The starting design is a 121-residue nanobody modeled against a toxin from Gammaproteobacteria. Both chains are numbered sequentially, not by an antibody scheme.

Target: MQGKFTTSARAKQEIKDIYQNTVQKHGERQAQIYTDGLKSTLQLLADMPDMGRKCDEIRKGYQRHEYERHIIFYKKRNHDIFIVRILYDAMDAKRHL

Starting design: QVQLVESGGGLVQAGGSLRLSCAASGYIDPNYDMGWFRQAPGKEREGVAAMIYSIGHKLYADSVKGRFTISRDKGKNTVYLQMDSLKPEDTATYYCAAIASNGGNGNIEHWGQGTQVTVSS

Computed backbone of the complex, before any changes:
């Protein structure tokens, strides 16, 4: 059985920003490794939607998963998962969701 | 063709440990990630643990975090699930899977046949 994910417009931009920021700090090779790992993580969450921690205390129906220095916020839908935000792990999720 | 073969299941007392192995009998694209799933009778299959090959990032279900450890053998197509502090609710058939990491709509392309784990109270 194959899982699907859909990425919000904000999360798409956040992935681009993560790549660009990582290039600036660590170079293109590390940026590619980091973002390839991020995309693989999104696919694993789509295949195994309950692997993320439920975080109803932040927003009802949301789940979260930590990937390196970022936190992936997503919600389950009938036929996919929806990637809502990908936030740097130092951010206060309650204020930014 | 590639086949995934799980081993290491069995009957164990609560609090005990088991180590599951998943060996590939053939060539697996090194871009595949590996995972463990489980299914108890009358329940839906659920993800247990997964590992991204390229960077070693590991994912665990909350119910097993701290008790289970996924790992792989370097240079081999073998993945392990070390299961410690087993509980009766861990009783299930455990499946190994190879997961394609191509873009946003990847596939679980290979499944093992499953190995039974039974934890008695």
């Amino acid at each position: 059985m194959q899982g699907k994910f859909t990425t919000s417009a904000r999360a798409k931009q956040e992935i681009k920003d993560i790549y660009q920021n990582t290039v600036q700090k660590h170079g293109e090779r590390q940026a590619q490794i980091y973002t390839d790992g991020l995309k693989s993580t999104l696919q694993l969450l789509a295949d195994m939607p309950d692997m993320g921690r439920k975080c109803d205390e932040i927003r009802k129906g949301y789940q979260r998963h930590e990937y390196e220095r970022h936190i992936i916020f997503y919600k389950k839908r009938n036929h996919d998962i929806f990637i809502v935000r990908i936030l740097y792990d130092a951010m206060d999720a309650k204020r930014h969701l | 063709q590639v086949q995934l073969v799980e081993s290491g299941g069995g009957l164990v007392q609560a609090g005990g440990s088991l180590r599951l192995s998943c060996a590939a009998s053939g060539y697996i694209d090194p871009n595949y990630d590996m995972g463990w799933f489980r299914q108890a009778p009358g329940k839906e299959r659920e993800g247990v643990a997964a590992m991204i090959y390229s960077i070693g990032h590991k994912l665990y279900a909350d119910s097993v975090k701290g008790r289970f450890t996924i790992s792989r053998d370097k240079g081999k197509n073998t993945v392990y699930l070390q299961m410690d502090s087993l509980k009766p609710e861990d009783t299930a058939t455990y499946y190994c899977a190879a997961i394609a990491s191509n873009g946003g709509n990847g596939n679980i392309e290979h499944w093992g046949q499953g190995t039974q784990v039974t934890v008695s109270s």

The binder's CDR2 lies across a target helix (S40, T41, L44, L45) and an adjacent strand (H65, Y67). Framework residues F37 and D62 pack on target M48 and R53, while CDR3 reaches target Q2, Q43 and L44. All structures and binding outcomes here are predictions from modeled complexes, not measurements. Each trial makes substitutions in the reference, the best binder so far.

## Trial 1

M34->V (CDR1) and K58->T (CDR2) replace residues with no steady target contact, and I108->F (CDR3) replaces one that grazes target M1 and D47. Against the reference, the set likely loses on binding. The variant has no reliable pose, so the cause cannot be traced.

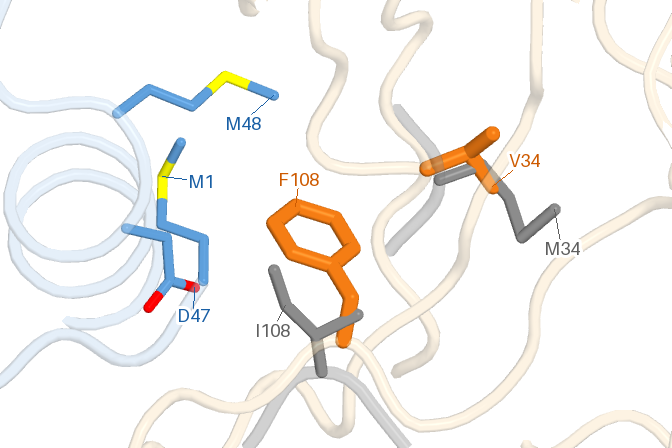
I108->F and M34->V with target M1, D47 and M48; old side chains are gray, new ones orange and target residues blue. Only one of the repeated predictions is pictured each time, with dashes for its possible hydrogen bonds; the description keeps to bonds found in a majority of the models.

## Trial 2

I99->T replaces a CDR3 residue that packs on target L44. With this substitution, predicted binding stays about flat. The smaller threonine makes no steady contact, while binder I55 gains packing on target Y34 and E68. The lost contact may be minor, or offset by these gains.

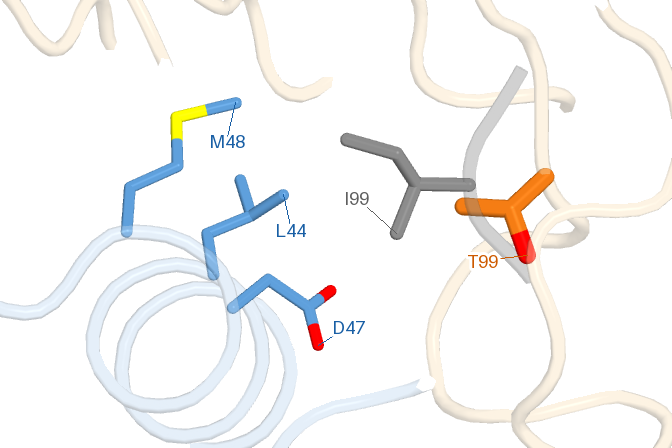
I99->T with target L44, D47 and M48.

## Trial 3

L59->V shortens a CDR2 residue that packs on target L44, L45 and H65. In CDR3, G106->R replaces a glycine whose backbone hydrogen-bonds to target Q43, and N107->Y alters a contact with target Q2. Predicted binding is down, and no dependable pose emerges. Valine may fall short of leucine's partners, but the effects are inseparable.

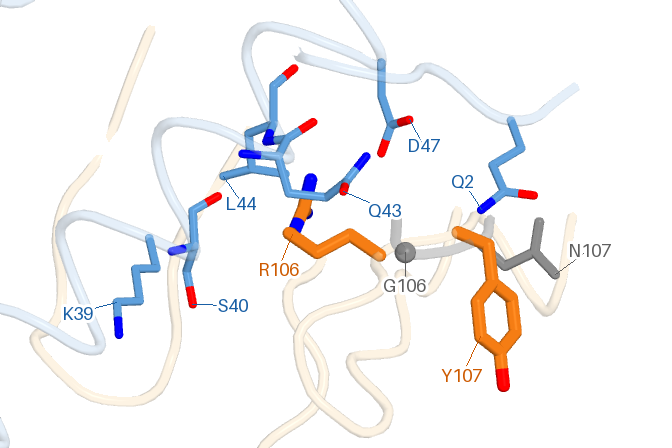
G106->R and N107->Y, laid onto the earlier pose, near target Q2, Q43 and D47.

## Trial 4

H57->Y replaces a CDR2 histidine that hydrogen-bonds to target H65 and packs on Y67. L59->W enlarges the nearby leucine, and G104->L replaces a CDR3 glycine that brushes target F5 and Q43. The variant likely loses to the reference on binding. Its placement is uncertain, and the larger rings may crowd the target strand.

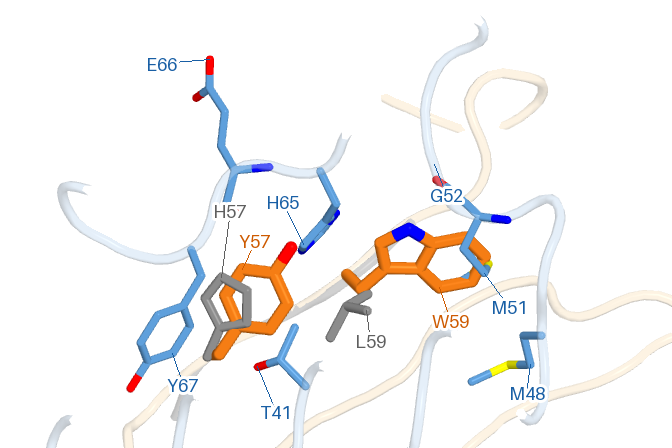
H57->Y and L59->W, laid onto the earlier pose, near target T41, H65 and Y67.

## Trial 5

D33->F replaces a CDR1 aspartate that grazes target S40, M34->V changes its noncontacting neighbor, and I99->K replaces the isoleucine on target L44. With all three applied, predicted binding goes up, and the variant becomes the reference.

F33 packs on target L44 and D47, K99 hydrogen-bonds to the backbone of target M1, and V34 stays off the interface. Binder H57 gains packing on target H65, while binder I52, I55 and G106 lose contacts with target L44, Y67 and Q43, respectively. Trading an acid for a ring and adding a positive charge plausibly suits a hydrophobic patch beside an aspartate, though no substitution is isolated.

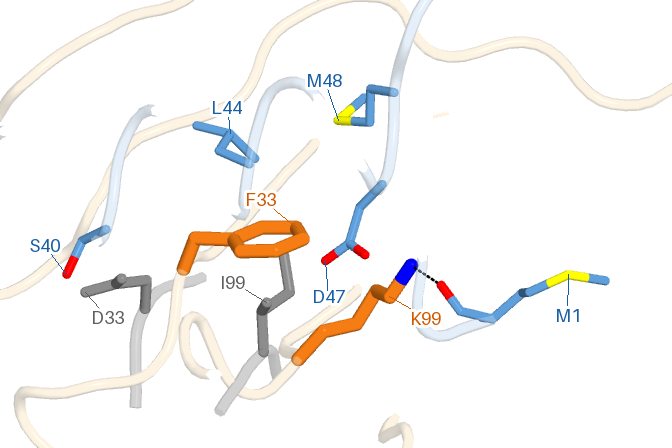
I99->K and D33->F with target M1, L44 and D47.

## Trial 6

A50->S adds a hydroxyl to a CDR2 residue that packs on target L44 and M48. Predicted binding is sharply down, with no credible pose. Burying a polar group against these nonpolar side chains is probably costly.

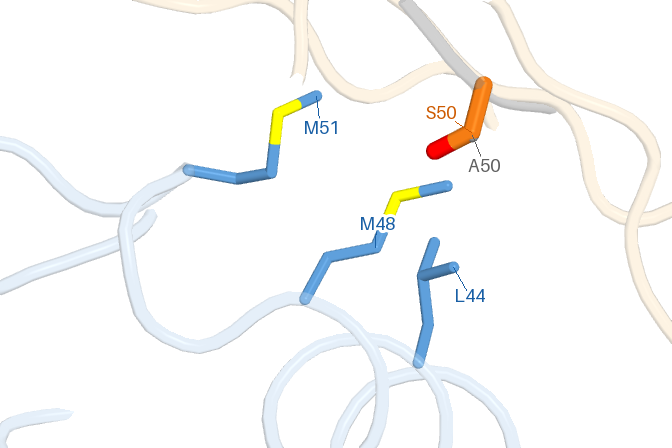
A50->S with target L44, M48 and M51.

## Trial 7

H57->Q replaces the histidine that now packs on target T41, H65 and Y67 and hydrogen-bonds to H65. S101->P and G103->D alter CDR3 residues without steady contacts. Against the reference, the set likely loses heavily on binding. The model finds no settled pose; losing the ring or restricting the loop could each contribute.

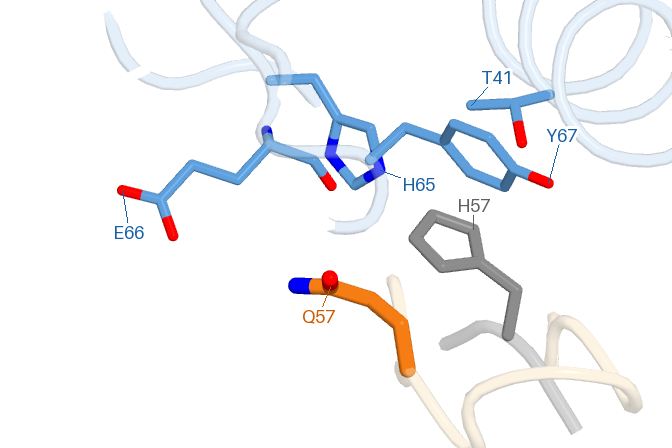
H57->Q with target T41, H65 and Y67.

## Trial 8

F33->D removes the ring on target L44 and D47, I52->L alters a CDR2 residue packed on target S40 and T41, and S101->R replaces a noncontacting serine. With these applied, predicted binding goes down.

The pose shifts: L52 packs on target L44, R101 skims target M1 and Q2, and binder H57 loses its packing on target H65. D33 sits close to target D47, so charge repulsion is a plausible contributor.

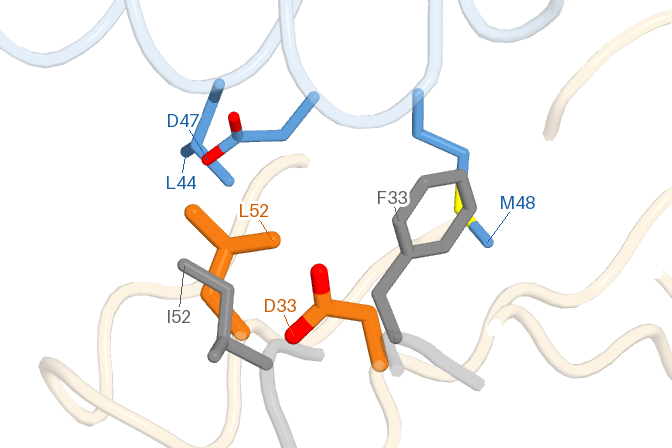
I52->L and F33->D, with the old binder laid onto the new pose, near target L44, D47 and M48.

## Trial 9

H57->Y and L59->W return, now with N102->Q at a noncontacting CDR3 position. The histidine bonds to target H65, and the leucine packs on target L44, L45, M51 and H65. Predicted binding is far down, and the pose is unresolved. As in trial 4, this pair may be too bulky.

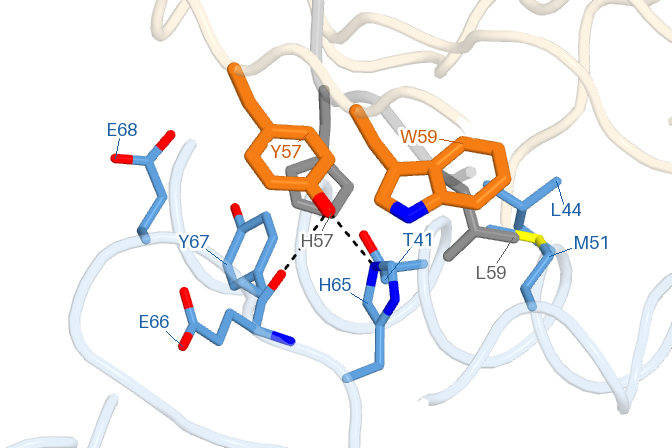
H57->Y and L59->W with target L44, M51, H65 and Y67.

## Trial 10

I52->L alters the contact with target S40 and T41, K99->F replaces the lysine bonded to target M1, and S101->N changes the noncontacting serine. The variant likely loses to the reference by a wide margin on binding. No trustworthy pose results. Phenylalanine cannot make lysine's hydrogen bond, but I52->L, shared with trial 8, is also suspect.

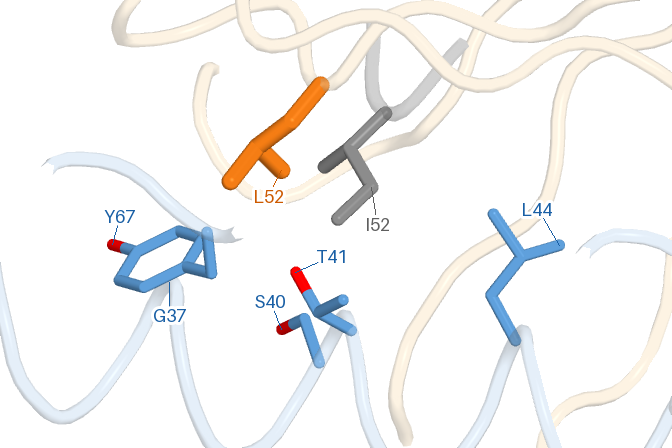
I52->L with target S40, T41 and L44.

## Trial 11

A50->F enlarges the alanine on target L44 and M48, while S101->T and G103->Q replace residues without steady contacts. With this set, predicted binding goes down.

F50 keeps both partners, T101 hydrogen-bonds to target S40, and Q103 packs on target F5. Binder I52 and I55 also gain contacts, but binder F33, H57 and L59 lose packing on target D47, T41 and L45, respectively. The larger ring may push neighboring residues out of place.

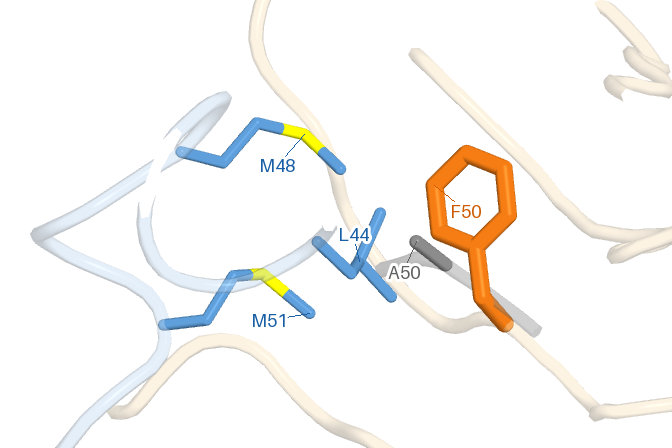
A50->F with target L44, M48 and M51.

## Trial 12

L59->R replaces the leucine packed on target L44, L45, M51 and H65. Predicted binding is steeply down, and the binder has no reliable placement. This largely nonpolar site probably cannot accommodate a long, charged side chain. Together with the valine and tryptophan variants, this suggests that size and hydrophobicity both matter.

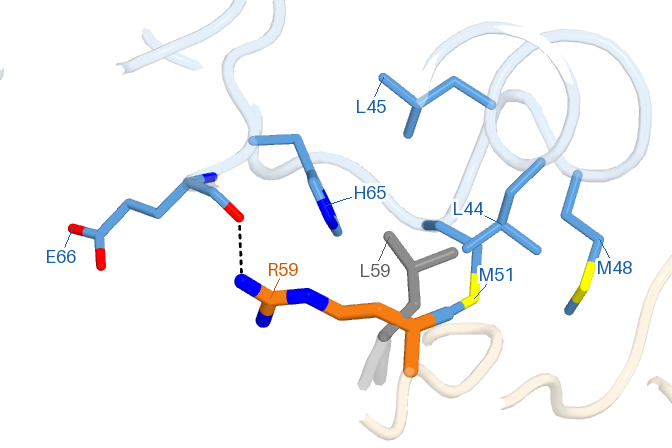
L59->R with target L44, L45, M51 and H65.

## Trial 13

Y53->L replaces a CDR2 tyrosine with no steady target contact. The substitution likely wins on binding and enters the reference. L53 also stays off the target, but neighboring I52 regains packing on target L44. The benefit is probably indirect, perhaps through the shape of the loop.

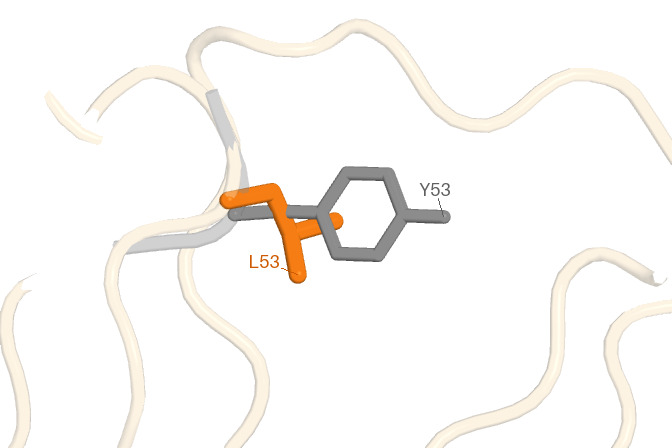
Y53->L, with no target residue close enough to be drawn.

## Trial 14

I28->L changes a noncontacting CDR1 residue, K58->T replaces a lysine that now grazes target H65, and I108->F replaces a residue sharing a backbone hydrogen bond with target M1. With these applied, predicted binding goes up substantially, and all three are carried forward.

F108 packs on target M48, while L28 remains off the interface and T58 only brushes target H65. Binder F33 trades target D47 for S40 and Q43. An aromatic ring against methionine is a plausible source of the gain, but is not tested alone. K58->T and I108->F also appear in the unfavorable trial 1, so their value seems to depend on the surrounding sequence.

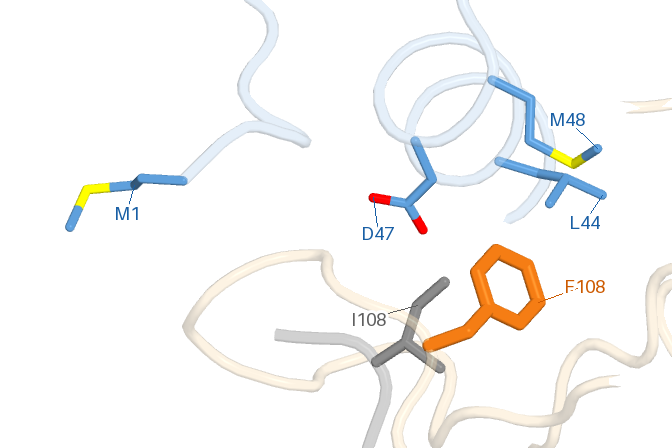
I108->F with target M1, L44, D47 and M48.

## Trial 15

N107->R replaces a CDR3 asparagine that makes only glancing contact with target M1. Predicted binding is roughly flat, and the reference stands. The arginine finds no steady partner, which suggests a peripheral position.

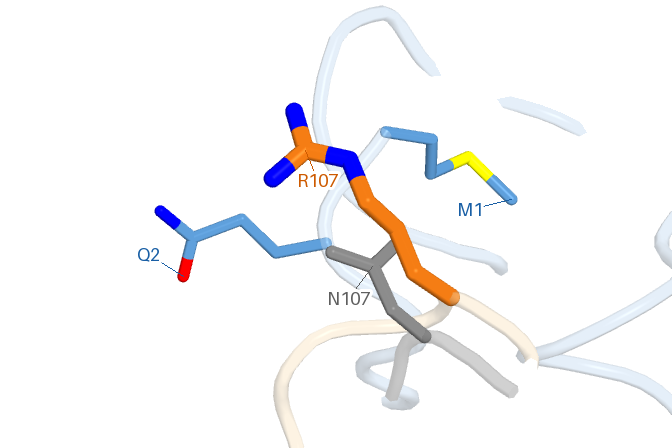
N107->R with target M1 and Q2.

## Trial 16

F33->T removes the ring on target S40, Q43 and L44. H57->A truncates the residue that packs on target T41 and Y67 and bonds to H65, and F108->L replaces the ring on target M48. Against the reference, the set likely loses heavily on binding.

The pose shifts, T33 and A57 barely reach the target, and L108 has no steady contact. Binder K99 gains a hydrogen bond to the backbone of target D47, but binder A50, I52 and I55 each lose packing. Removing the rings together probably leaves the interface underfilled.

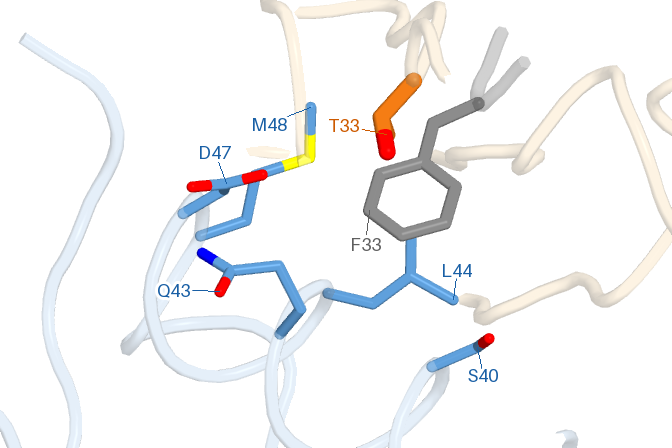
F33->T with target S40, Q43, L44, D47 and M48.

## Overall result

The best design comes from trial 14 and carries I28->L, D33->F, M34->V, Y53->L, K58->T, I99->K and I108->F. Its modeled interface is confident, and its predicted binding is far better than the starting design's.

Final design: QVQLVESGGGLVQAGGSLRLSCAASGYLDPNYFVGWFRQAPGKEREGVAAMILSIGHTLYADSVKGRFTISRDKGKNTVYLQMDSLKPEDTATYYCAAKASNGGNGNFEHWGQGTQVTVSS

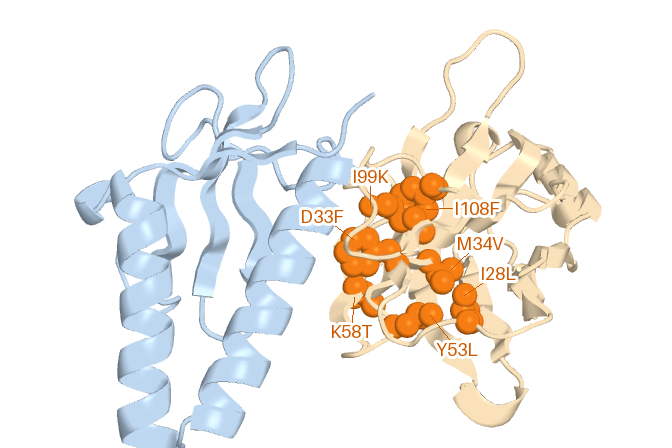
The whole final complex, with the target pale blue, the binder pale orange and side chains that differ from the start as orange spheres.

The predictions favor nonpolar packing around target L44 and M48. Binder F33, A50, I52 and L59 meet L44, while binder F37, A50 and F108 cover M48. Position 50 appears to need a small nonpolar side chain, and position 59 a medium-sized one. Aromatic rings at 33 and 108, isoleucine at 52 and histidine at 57, which bonds to target H65, are also favored, though the evidence comes from combined substitutions. Binder K99 complements target D47 with a salt bridge in the final model, and leucine at 53 seems to help indirectly.

The predictions most directly disfavor serine at 50 and arginine at 59. Less certainly, they argue against bulky replacements at 50, 57 and 59, an acid at 33 near target D47, and shrinking the rings at 33, 57 and 108 together.